# Reading a minibinder interface on the xylose operon regulatory protein

A tyrosine stands out in this site on the xylose operon regulatory protein from Grimontia marina. Amid largely charged and polar neighbours, it offers both an aromatic ring to lean on and a hydroxyl for hydrogen bonding. A 94-residue helical minibinder was varied against this surface, with a script choosing the mutations. All structures and binding outcomes here were computed, and none was measured.

Target sequence: MGRLPFIRENFKKGIKVQQVVDSTGYSRTLIERRYKEAMGYSIHKALHDAKLEYAQKLLISTNLSVGEIAKLSGYSSEEYLYRIFRTEVNMTPIDYREKGV

Starting binder: SAEKLAKKVIKILEKAIDEAREGGSLEFSIPELEKIYDKGQKLLEMAKEKYKEEFKGDPEKAKEARERIKKLFSEVEDLLDELMFVVEKKEAAQ

Computed backbone of the complex, before any changes:
């Protein structure tokens, strides 16, 4: 539990909540509670924001394909990354890349 | 089969997310979603072991079966992560 602040950096590398939970030996419920107590926001928000932030950074700073970015950011597919951009950013990943230039 | 169950769970979770985002009632609580996560992980591991044994004479078939089920469960995990975020966001807003 002492490395809770560094968990967000692992989410930026595509590591999922369950992988973090498995590494600790504690229940998911306990980790979720302790994370929120320590950080002031939930581990689910941390995961959601970190994956999206990393995908956005890669779209701006690289020429990687959307499919490669989805994989590196920990999304299951290119199609799912499009879903997340539609619902959370209100534009496509390609549009985001072009606008951020 | 584990593949049919994963595909069914995907559809259930997609509907639950859409309803939650559209202002509908929350079908699942966070503890319920955590249990689905735990069950999914156990089922994935059991399916991988079953395919390893079922196809031990054909390692390429075993690999293909494991990759197919892993991809389906990765999609389930994405949807569970999304739904947990949506549910918690709505609870915080209330």
């Amino acid at each position: 539990m002492g490395r809770l602040p560094f968990i967000r950096e692992n989410f930026k590398k595509g590591i999922k909540v369950q992988q973090v939970v498995d590494s600790t030996g504690y229940s998911r419920t306990l980790i979720e509670r302790r994370y929120k107590e320590a950080m002031g926001y939930s581990i689910h928000k941390a995961l959601h924001d970190a994956k999206l932030e990393y995908a956005q950074k890669l779209l701006i700073s690289t020429n990687l394909s959307v499919g490669e970015i989805a994989k590196l950011s920990g999304y299951s597919s290119e199609e799912y990354l499009y879903r997340i951009f539609r619902t959370e950013v209100n534009m496509t990943p390609i549009d985001y890349r072009e606008k951020g230039v | 089969s584990a593949e049919k169950l994963a595909k069914k769970v995907i559809k259930i979770l997609e509907k639950a997310i859409d309803e939650a985002r559209e202002g509908g009632s929350l079908e699942f609580s966070i503890p319920e979603l955590e249990k689905i996560y735990d069950k999914g992980q156990k089922l994935l591991e059991m399916a991988k072991e079953k395919y390893k044994e079922e196809f031990k004479g054909d390692p390429e078939k075993a690999k293909e079966a494991r990759e197919r089920i892993k991809k389906l469960f990765s999609e389930v995990e994405d949807l569970l992560d999304e739904l947990m975020f949506v549910v918690e966001k709505k609870e915080a807003a209330q």

In the starting model, binder helix 3 made most of the contacts. Its Asp78 and Glu82 met target Tyr80, while its Met84 and Phe85 lay along the target helix bearing His44 and His48. Helices 1 and 2 added further contacts. Each variant was built on and compared with the best design so far, called the reference.

## 1. R66Q and E75F

Together, R66Q and E75F in helix 3 were predicted to improve binding. Binder position 66 made no lasting target contact as either arginine or glutamine. Binder Glu75 had only grazed target Ser76, whereas Phe75 rested against target Tyr80, and binder Asp81 gained a hydrogen bond to the backbone of target Val17.

Aromatic packing is the likelier explanation, since neighbouring rings can shield each other from water, but neither mutation was tried alone. Both were carried into the new reference.

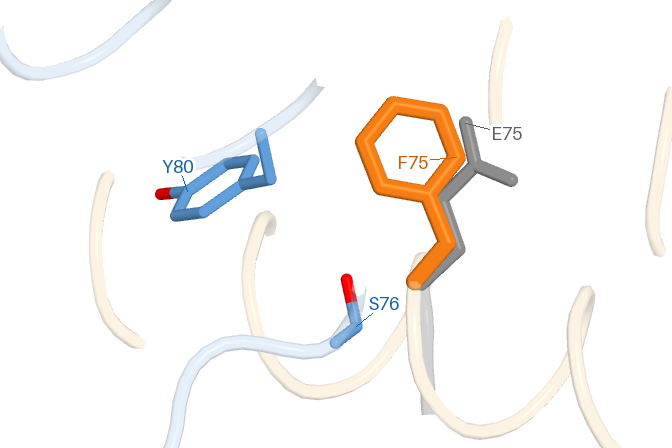
E75F beside target Ser76 and Tyr80, with the old side chain in gray, the new one in orange and target residues in blue. Here and below, any dashes link polar atoms that lie close in one sampled model; some don't hold up in repeat predictions, and the text doesn't count them.

## 2. D81T

The helix 3 mutation D81T was predicted to improve binding. Binder Asp81 had touched target Val17 and hydrogen-bonded to its backbone. Thr81 instead nestled against target His44, Leu47 and His48. Packing against target Ser76 passed from binder Asp78 to Ser74, and binder Asp18 lost its salt bridge to target Arg83.

A small, neutral side chain with a methyl group probably suited this partly nonpolar patch better than a carboxylate, which is costly to strip of water. Thr81 joined Gln66 and Phe75 in the reference.

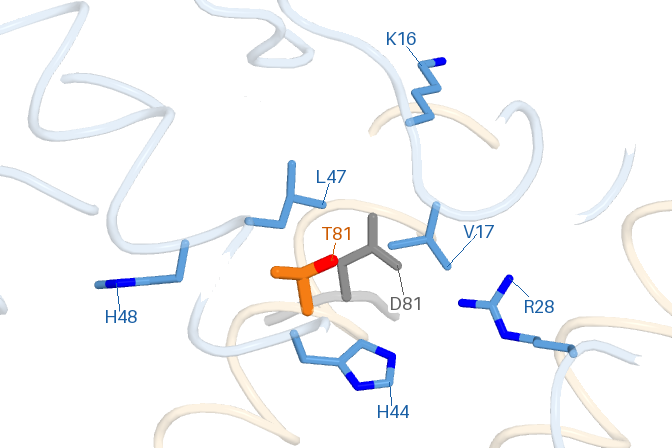
D81T with target Val17, His44, Leu47 and His48 among the surrounding residues.

## 3. R21V and D78S

Combining R21V in helix 1 with D78S in helix 3 was predicted to impair binding severely. In the reference, binder Arg21 lay against target Thr87 and paired with target Glu88. Binder Asp78 formed a salt bridge with target Lys51, hydrogen-bonded to the side chain and backbone of target Ser76, and met target Tyr80 through packing and a backbone hydrogen bond.

The variant could not be placed reliably on the target. Removing complementary charges at separate spots plausibly explains this, though their shares are unknown. Neither mutation was kept.

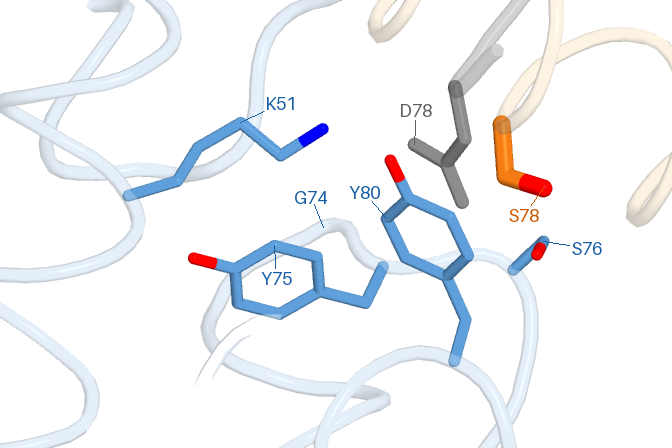
D78S laid onto the reference pose, near target Lys51, Ser76 and Tyr80.

## 4. I17W and T81Q

I17W in helix 1, paired with T81Q in helix 3, was predicted to impair binding greatly. Binder Ile17 had just brushed target Arg83, while Thr81 had fitted against target His44, Leu47 and His48. No dependable arrangement emerged for the new complex.

Both replacements are larger, so crowding is a reasonable guess, whether from the broad tryptophan ring or the longer glutamine. The reference retained Ile17 and Thr81.

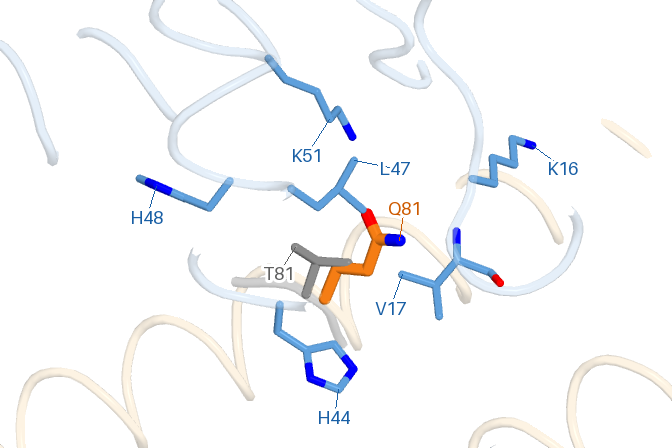
T81Q superimposed on the reference pose, with target His44, Leu47, His48 and Lys51.

## 5. R21E

On its own, R21E was predicted to impair binding sharply. Glutamate at this helix 1 position held no persistent contact, giving up the arginine's packing against target Thr87 and its salt bridge to target Glu88. The losses spread to helix 3, where binder Phe85 and Lys89 parted from target Glu88, and the binder's own Glu88 came away from target Lys45.

This suggests that a long, positive side chain at position 21 helped seat that whole end of the interface. Arg21 stayed.

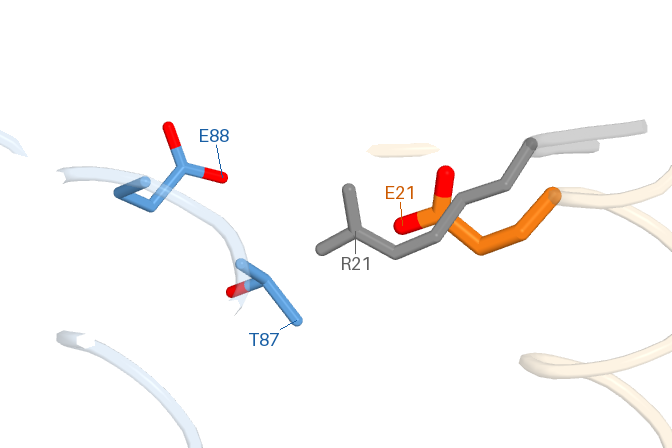
R21E shown with target Thr87 and Glu88.

## 6. I17K

I17K in helix 1 was predicted to impair binding by a wide margin. Where isoleucine had made only glancing contact with target Arg83, lysine put a positive charge close to it. Binder Glu14 gained a salt bridge with that arginine, but binder Phe85 lost its packing against target Glu88, as did binder Glu88 against target Lys45.

Repulsion seems to have outweighed the new ion pair, and the mutation was dropped. A position with little direct contact can still be sensitive to charge.

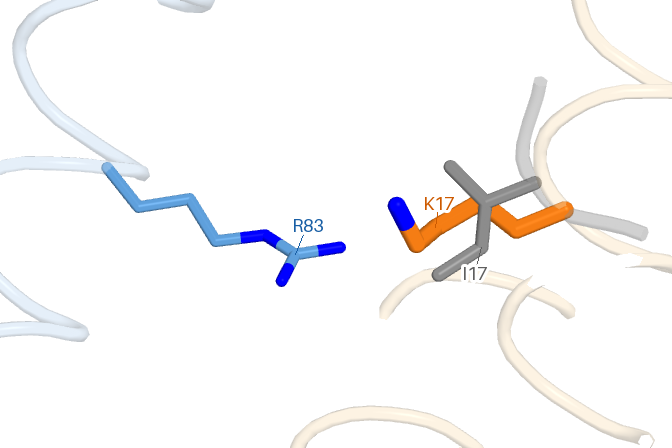
I17K next to target Arg83.

## 7. L79F and E88L

The helix 3 pair L79F and E88L was predicted to impair binding heavily. Binder Leu79 had only skimmed target Tyr80 and Arg83. Binder Glu88 had hydrogen-bonded to the backbone and side chain of target Ser42, while lying against that serine and target Lys45.

The variant's position on the target was uncertain. Leucine's side chain cannot make those hydrogen bonds, and phenylalanine may have crowded its neighbours, so either could have contributed. The reference was unchanged.

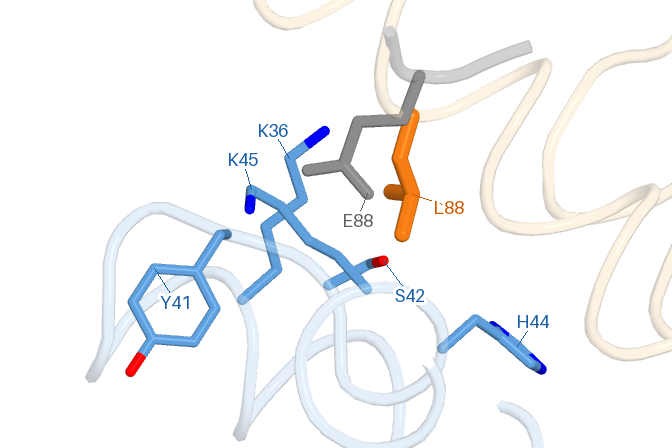
Binder E88L overlaid on the reference pose, around target Tyr41, Ser42 and Lys45.

## 8. R21E and F75L

When R21E in helix 1 came with F75L in helix 3, the pair was predicted to impair binding strongly. Binder Glu21 sat near target Glu88, replacing attraction with like charges. Binder Leu75 preserved the packing against target Tyr80, and binder Leu79 settled against target Tyr80 and Arg83. However, binder Phe85 left target Glu88, and binder Glu88 lost its packing and backbone hydrogen bond with target Ser42.

Since R21E alone had been very damaging, this says little about leucine at position 75. Neither mutation was adopted.

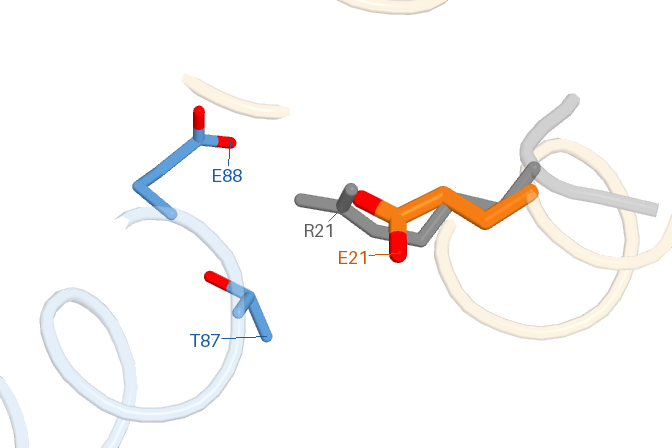
The R21E mutation of this variant, with target Thr87 and Glu88.

## 9. E77Q

E77Q, an acid-to-amide swap in helix 3, was predicted to impair binding substantially. Binder Glu77 had been at the fringe of target Val17, Gln18 and Arg28. Gln77 made no stable contact, while binder Glu82 gained packing against target Ile84.

These small contact changes do not explain so large an effect. Longer-range attraction to target Arg28 may have mattered, because glutamine keeps roughly the same shape without the charge. Glu77 was retained.

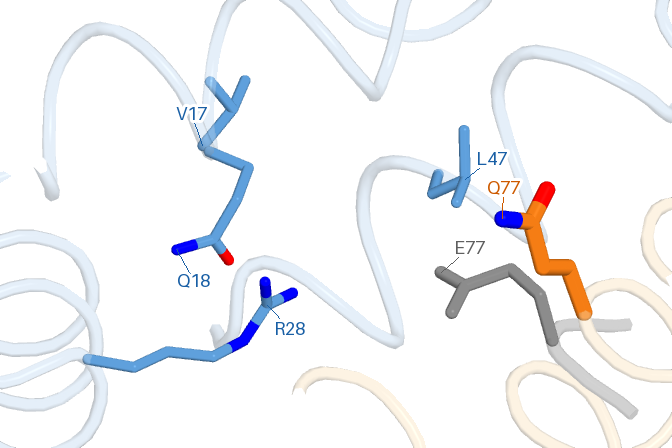
E77Q among target Val17, Gln18, Arg28 and Leu47.

## 10. R21N and F85Y

R21N in helix 1 and F85Y in helix 3 were jointly predicted to impair binding. The shorter, neutral binder Asn21 no longer reached target Thr87 or Glu88. Binder Tyr85 kept the phenylalanine's contacts with target Lys45 and His48 but lost the one with target Glu88.

The missing arginine salt bridge could account for the result, although a cost from the added hydroxyl cannot be excluded. The reference kept Arg21 and Phe85.

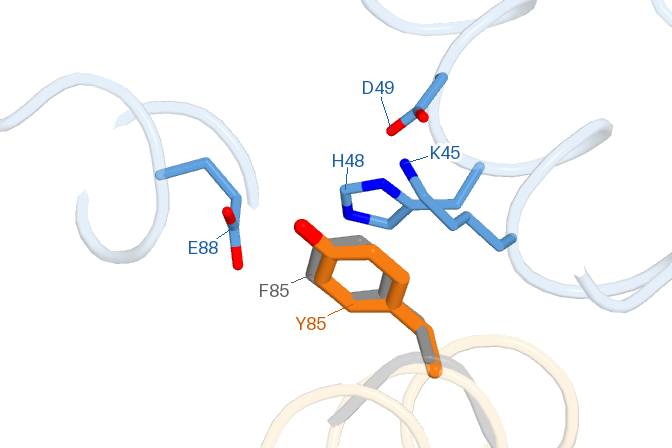
F85Y with target Lys45, His48, Asp49 and Glu88.

## 11. E82T

The single mutation E82T in helix 3 was predicted to impair binding severely. Binder Glu82 had hydrogen-bonded to target Tyr80 and formed a salt bridge with target Arg83. With threonine there, the model found no trustworthy placement for the binder.

Threonine is uncharged and much shorter, so it presumably could not link those partners. With no accompanying mutation, the result points to Glu82 as an anchor, and it remained in place.

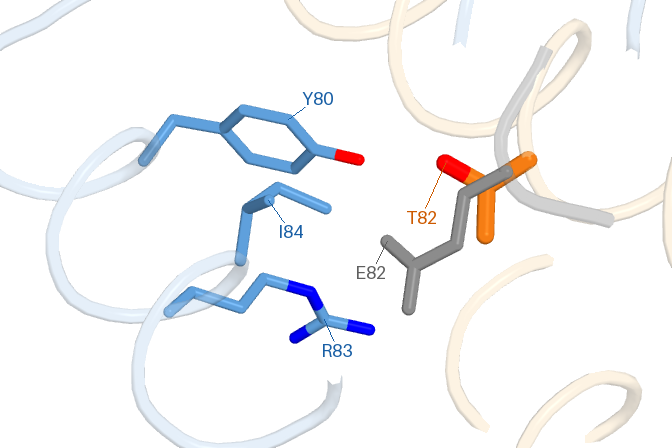
E82T mapped onto the reference pose, beside target Tyr80, Arg83 and Ile84.

## 12. E88A and K89I

Near the end of helix 3, E88A and K89I together were predicted to impair binding greatly. Binder Ala88 still touched target Lys45 but lacked the glutamate's hydrogen bonds to target Ser42. Binder Ile89 offered nothing in place of the lysine's salt bridge to target Glu88, and binder Arg21 slipped off target Thr87.

Nonpolar side chains apparently could not replace the polar links at this end, though the individual costs were not separated. Both mutations were discarded.

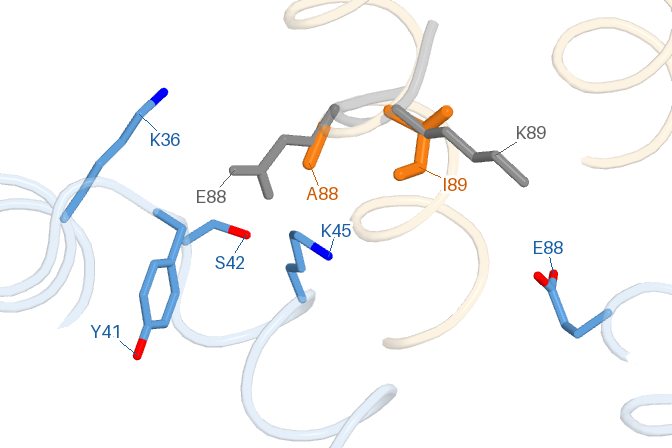
Binder E88A and K89I, with target Ser42, Lys45 and Glu88.

## 13. S74R

S74R in helix 3 was predicted to leave binding essentially unchanged. Binder Arg74 rested against target Ser76 just as serine had, without gaining another partner.

The position evidently had room for a much larger residue. Perhaps the flexible arginine could turn its charged tip toward solvent and away from nearby target Lys16. With no clear advantage to the change, Ser74 stayed in the reference.

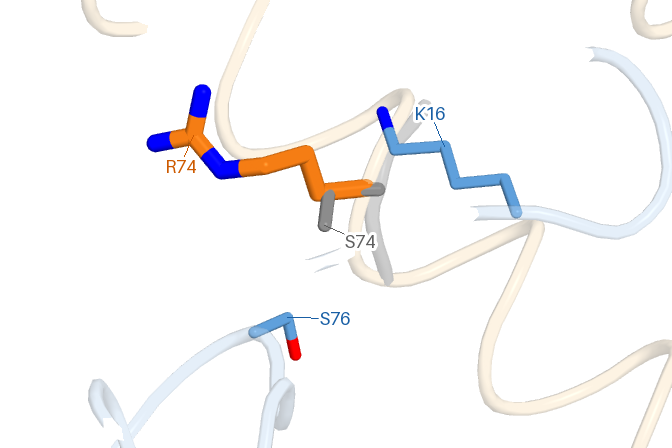
S74R alongside target Lys16 and Ser76.

## 14. M84H

Introducing M84H into helix 3 was predicted to impair binding. Binder His84 kept methionine's packing against target His44 and added a hydrogen bond to it. Binder Asp18 regained its salt bridge with target Arg83, and binder Glu82 touched target Ile84. Meanwhile, binder Ser74 and Glu88 lost their packing against target Ser76 and Lys45, respectively.

These mixed changes give no clear explanation. Flexible, nonpolar methionine may simply have fitted better than a rigid polar ring, and it was kept.

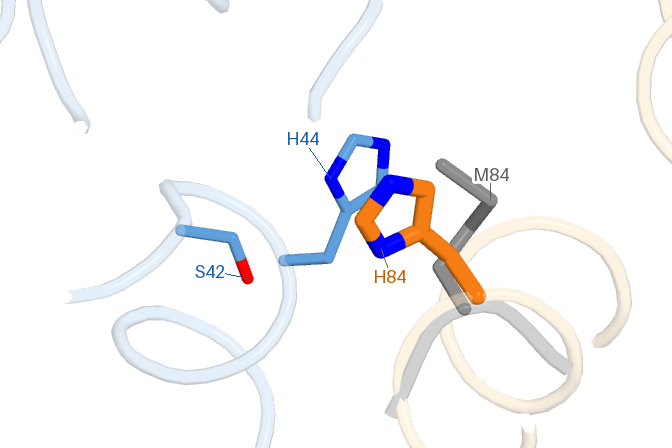
M84H near target Ser42 and His44.

## 15. E82Y and E88P

E82Y with E88P, both in helix 3, was predicted to impair binding drastically. The pair removed the binder carboxylates that had engaged target Tyr80 and Arg83 from position 82 and target Ser42 from position 88. The resulting model was too uncertain for new contacts to be read.

Tyrosine cannot replace the negative charge, and proline lacks the backbone NH that a helix uses for hydrogen bonding. Either might have been enough, and neither was carried forward.

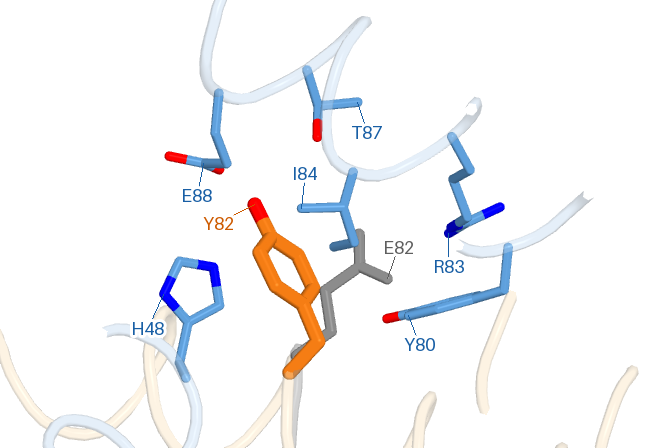
E82Y laid over the reference pose, with target Tyr80, Arg83, Ile84 and Thr87.

## 16. I17L and Y37P

The combination of I17L in helix 1 and Y37P in helix 2 was predicted to impair binding. Binder Leu17, like isoleucine, scarcely reached target Arg83. Binder Tyr37 had lightly touched target Gln18 and Arg28, whereas Pro37 packed against that arginine. Binder Thr81 also lost contact with target His44.

Distortion of helix 2 by proline seems likelier than harm from the conservative leucine, but the pair cannot settle that. The reference stood.

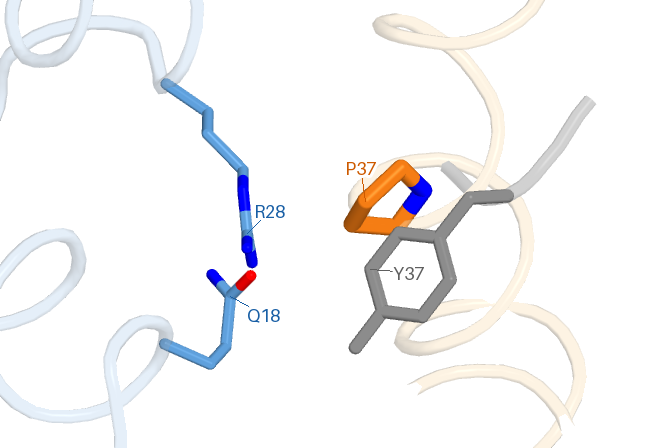
Y37P with target Gln18 and Arg28.

## 17. K89D

The charge reversal K89D in helix 3 was predicted to impair binding. Binder Lys89 had formed a salt bridge with target Glu88, while Asp89 found no consistent partner. Farther along the interface, binder Ser74 lost its packing against target Ser76.

Loss of the ion pair is the simplest reading, as a short acid has neither the reach nor the charge to engage a glutamate. Lys89 was retained.

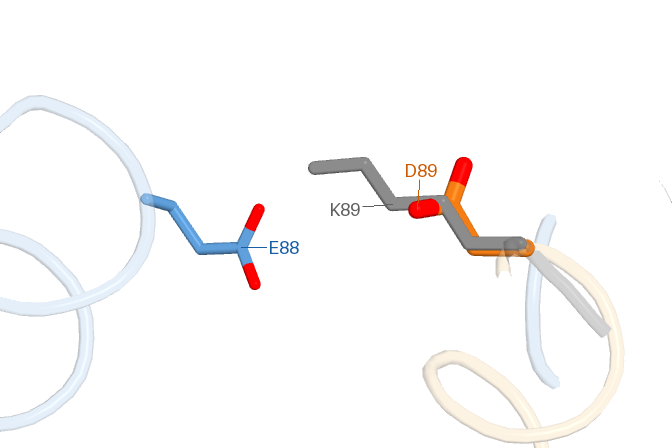
K89D and target Glu88.

## 18. K89H

At the same position, K89H was predicted to impair binding very strongly. The salt bridge from binder Lys89 to target Glu88 had no identifiable replacement, because the variant yielded no reliable complex.

Histidine is shorter than lysine and mostly uncharged at neutral pH, so it would probably pair poorly with glutamate. Charge alone does not explain why it fared worse than aspartate, however. The reference again kept lysine.

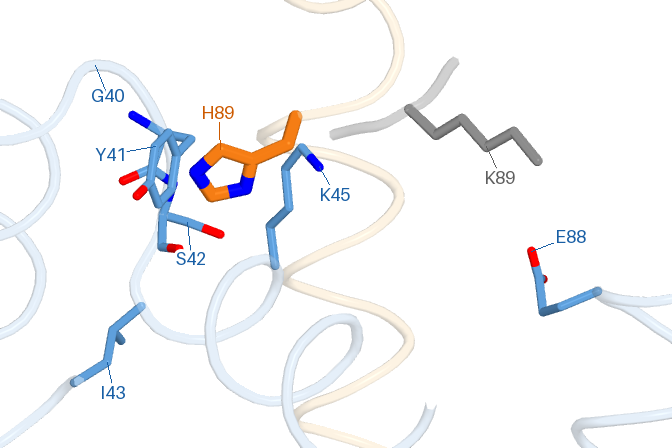
K89H superimposed on the reference pose, near target Ser42, Lys45 and Glu88.

## 19. S74D

S74D in helix 3 was predicted to improve binding. Binder Asp74 maintained serine's contact with target Ser76 and also lay against target Lys16.

A carboxylate near lysine suggests favorable electrostatics, although the modelled contact was packing and no salt bridge appeared. Arginine had been tolerated here, so the position seems to have rewarded an acid without requiring one. Asp74 entered the reference.

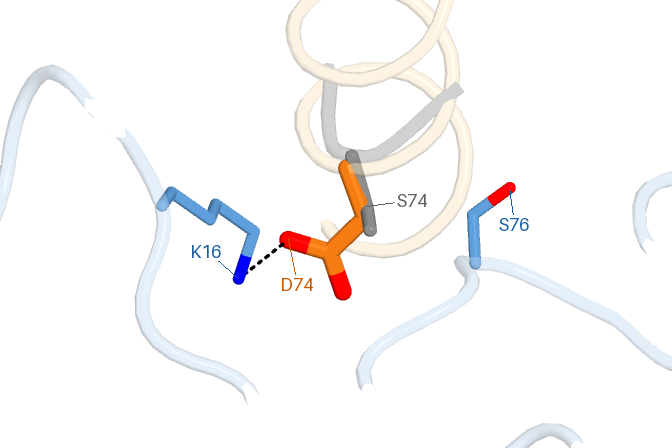
S74D beside target Lys16 and Ser76.

## The resulting design and what the target wants

The best design overall was variant 19, carrying R66Q, S74D, E75F and D81T. Together these were predicted to improve binding greatly over the start, and the interface was modelled with confidence.

Final binder: SAEKLAKKVIKILEKAIDEAREGGSLEFSIPELEKIYDKGQKLLEMAKEKYKEEFKGDPEKAKEAQERIKKLFDFVEDLLTELMFVVEKKEAAQ

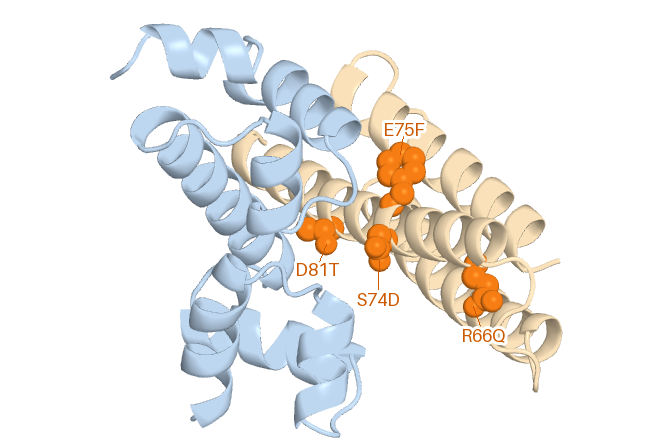
The whole final complex, with the target in pale blue, the binder in pale orange and side chains that differ from the start as orange spheres.

The predictions favor a helix that presents acids to the target's basic and hydrogen-bonding groups. Binder Glu82, facing target Tyr80 and Arg83, and binder Glu77, paired with target Arg28 in the final model, were both supported by single mutations, as was binder Asp74 near target Lys16. Binder Asp78 at target Lys51 and Ser76, and binder Glu88 at target Ser42, also looked important, though they were only mutated alongside other positions. Around target Glu88 the preference reversed, favoring the long, positive binder residues Arg21 and Lys89.

Between these charges, the models favor neutral packing groups. Small Thr81 and flexible Met84 on the binder met target His44, and binder Phe85 covered target Lys45 and His48. Binder Phe75 lay against target Tyr80, although its own contribution was never isolated. On binder helix 2, Tyr37 hydrogen-bonded to target Arg28, Glu32 and His44 in the final model, with binder Gln41 also engaging that arginine.

The predictions argue against placing a positive charge beside target Arg83 or a negative one facing target Glu88, against stripping the anchoring acids of their charge, and against histidine at binder position 84. More tentatively, because those mutations came in pairs, they also discourage proline in the contacting helices and extra bulk at binder positions 17 and 81.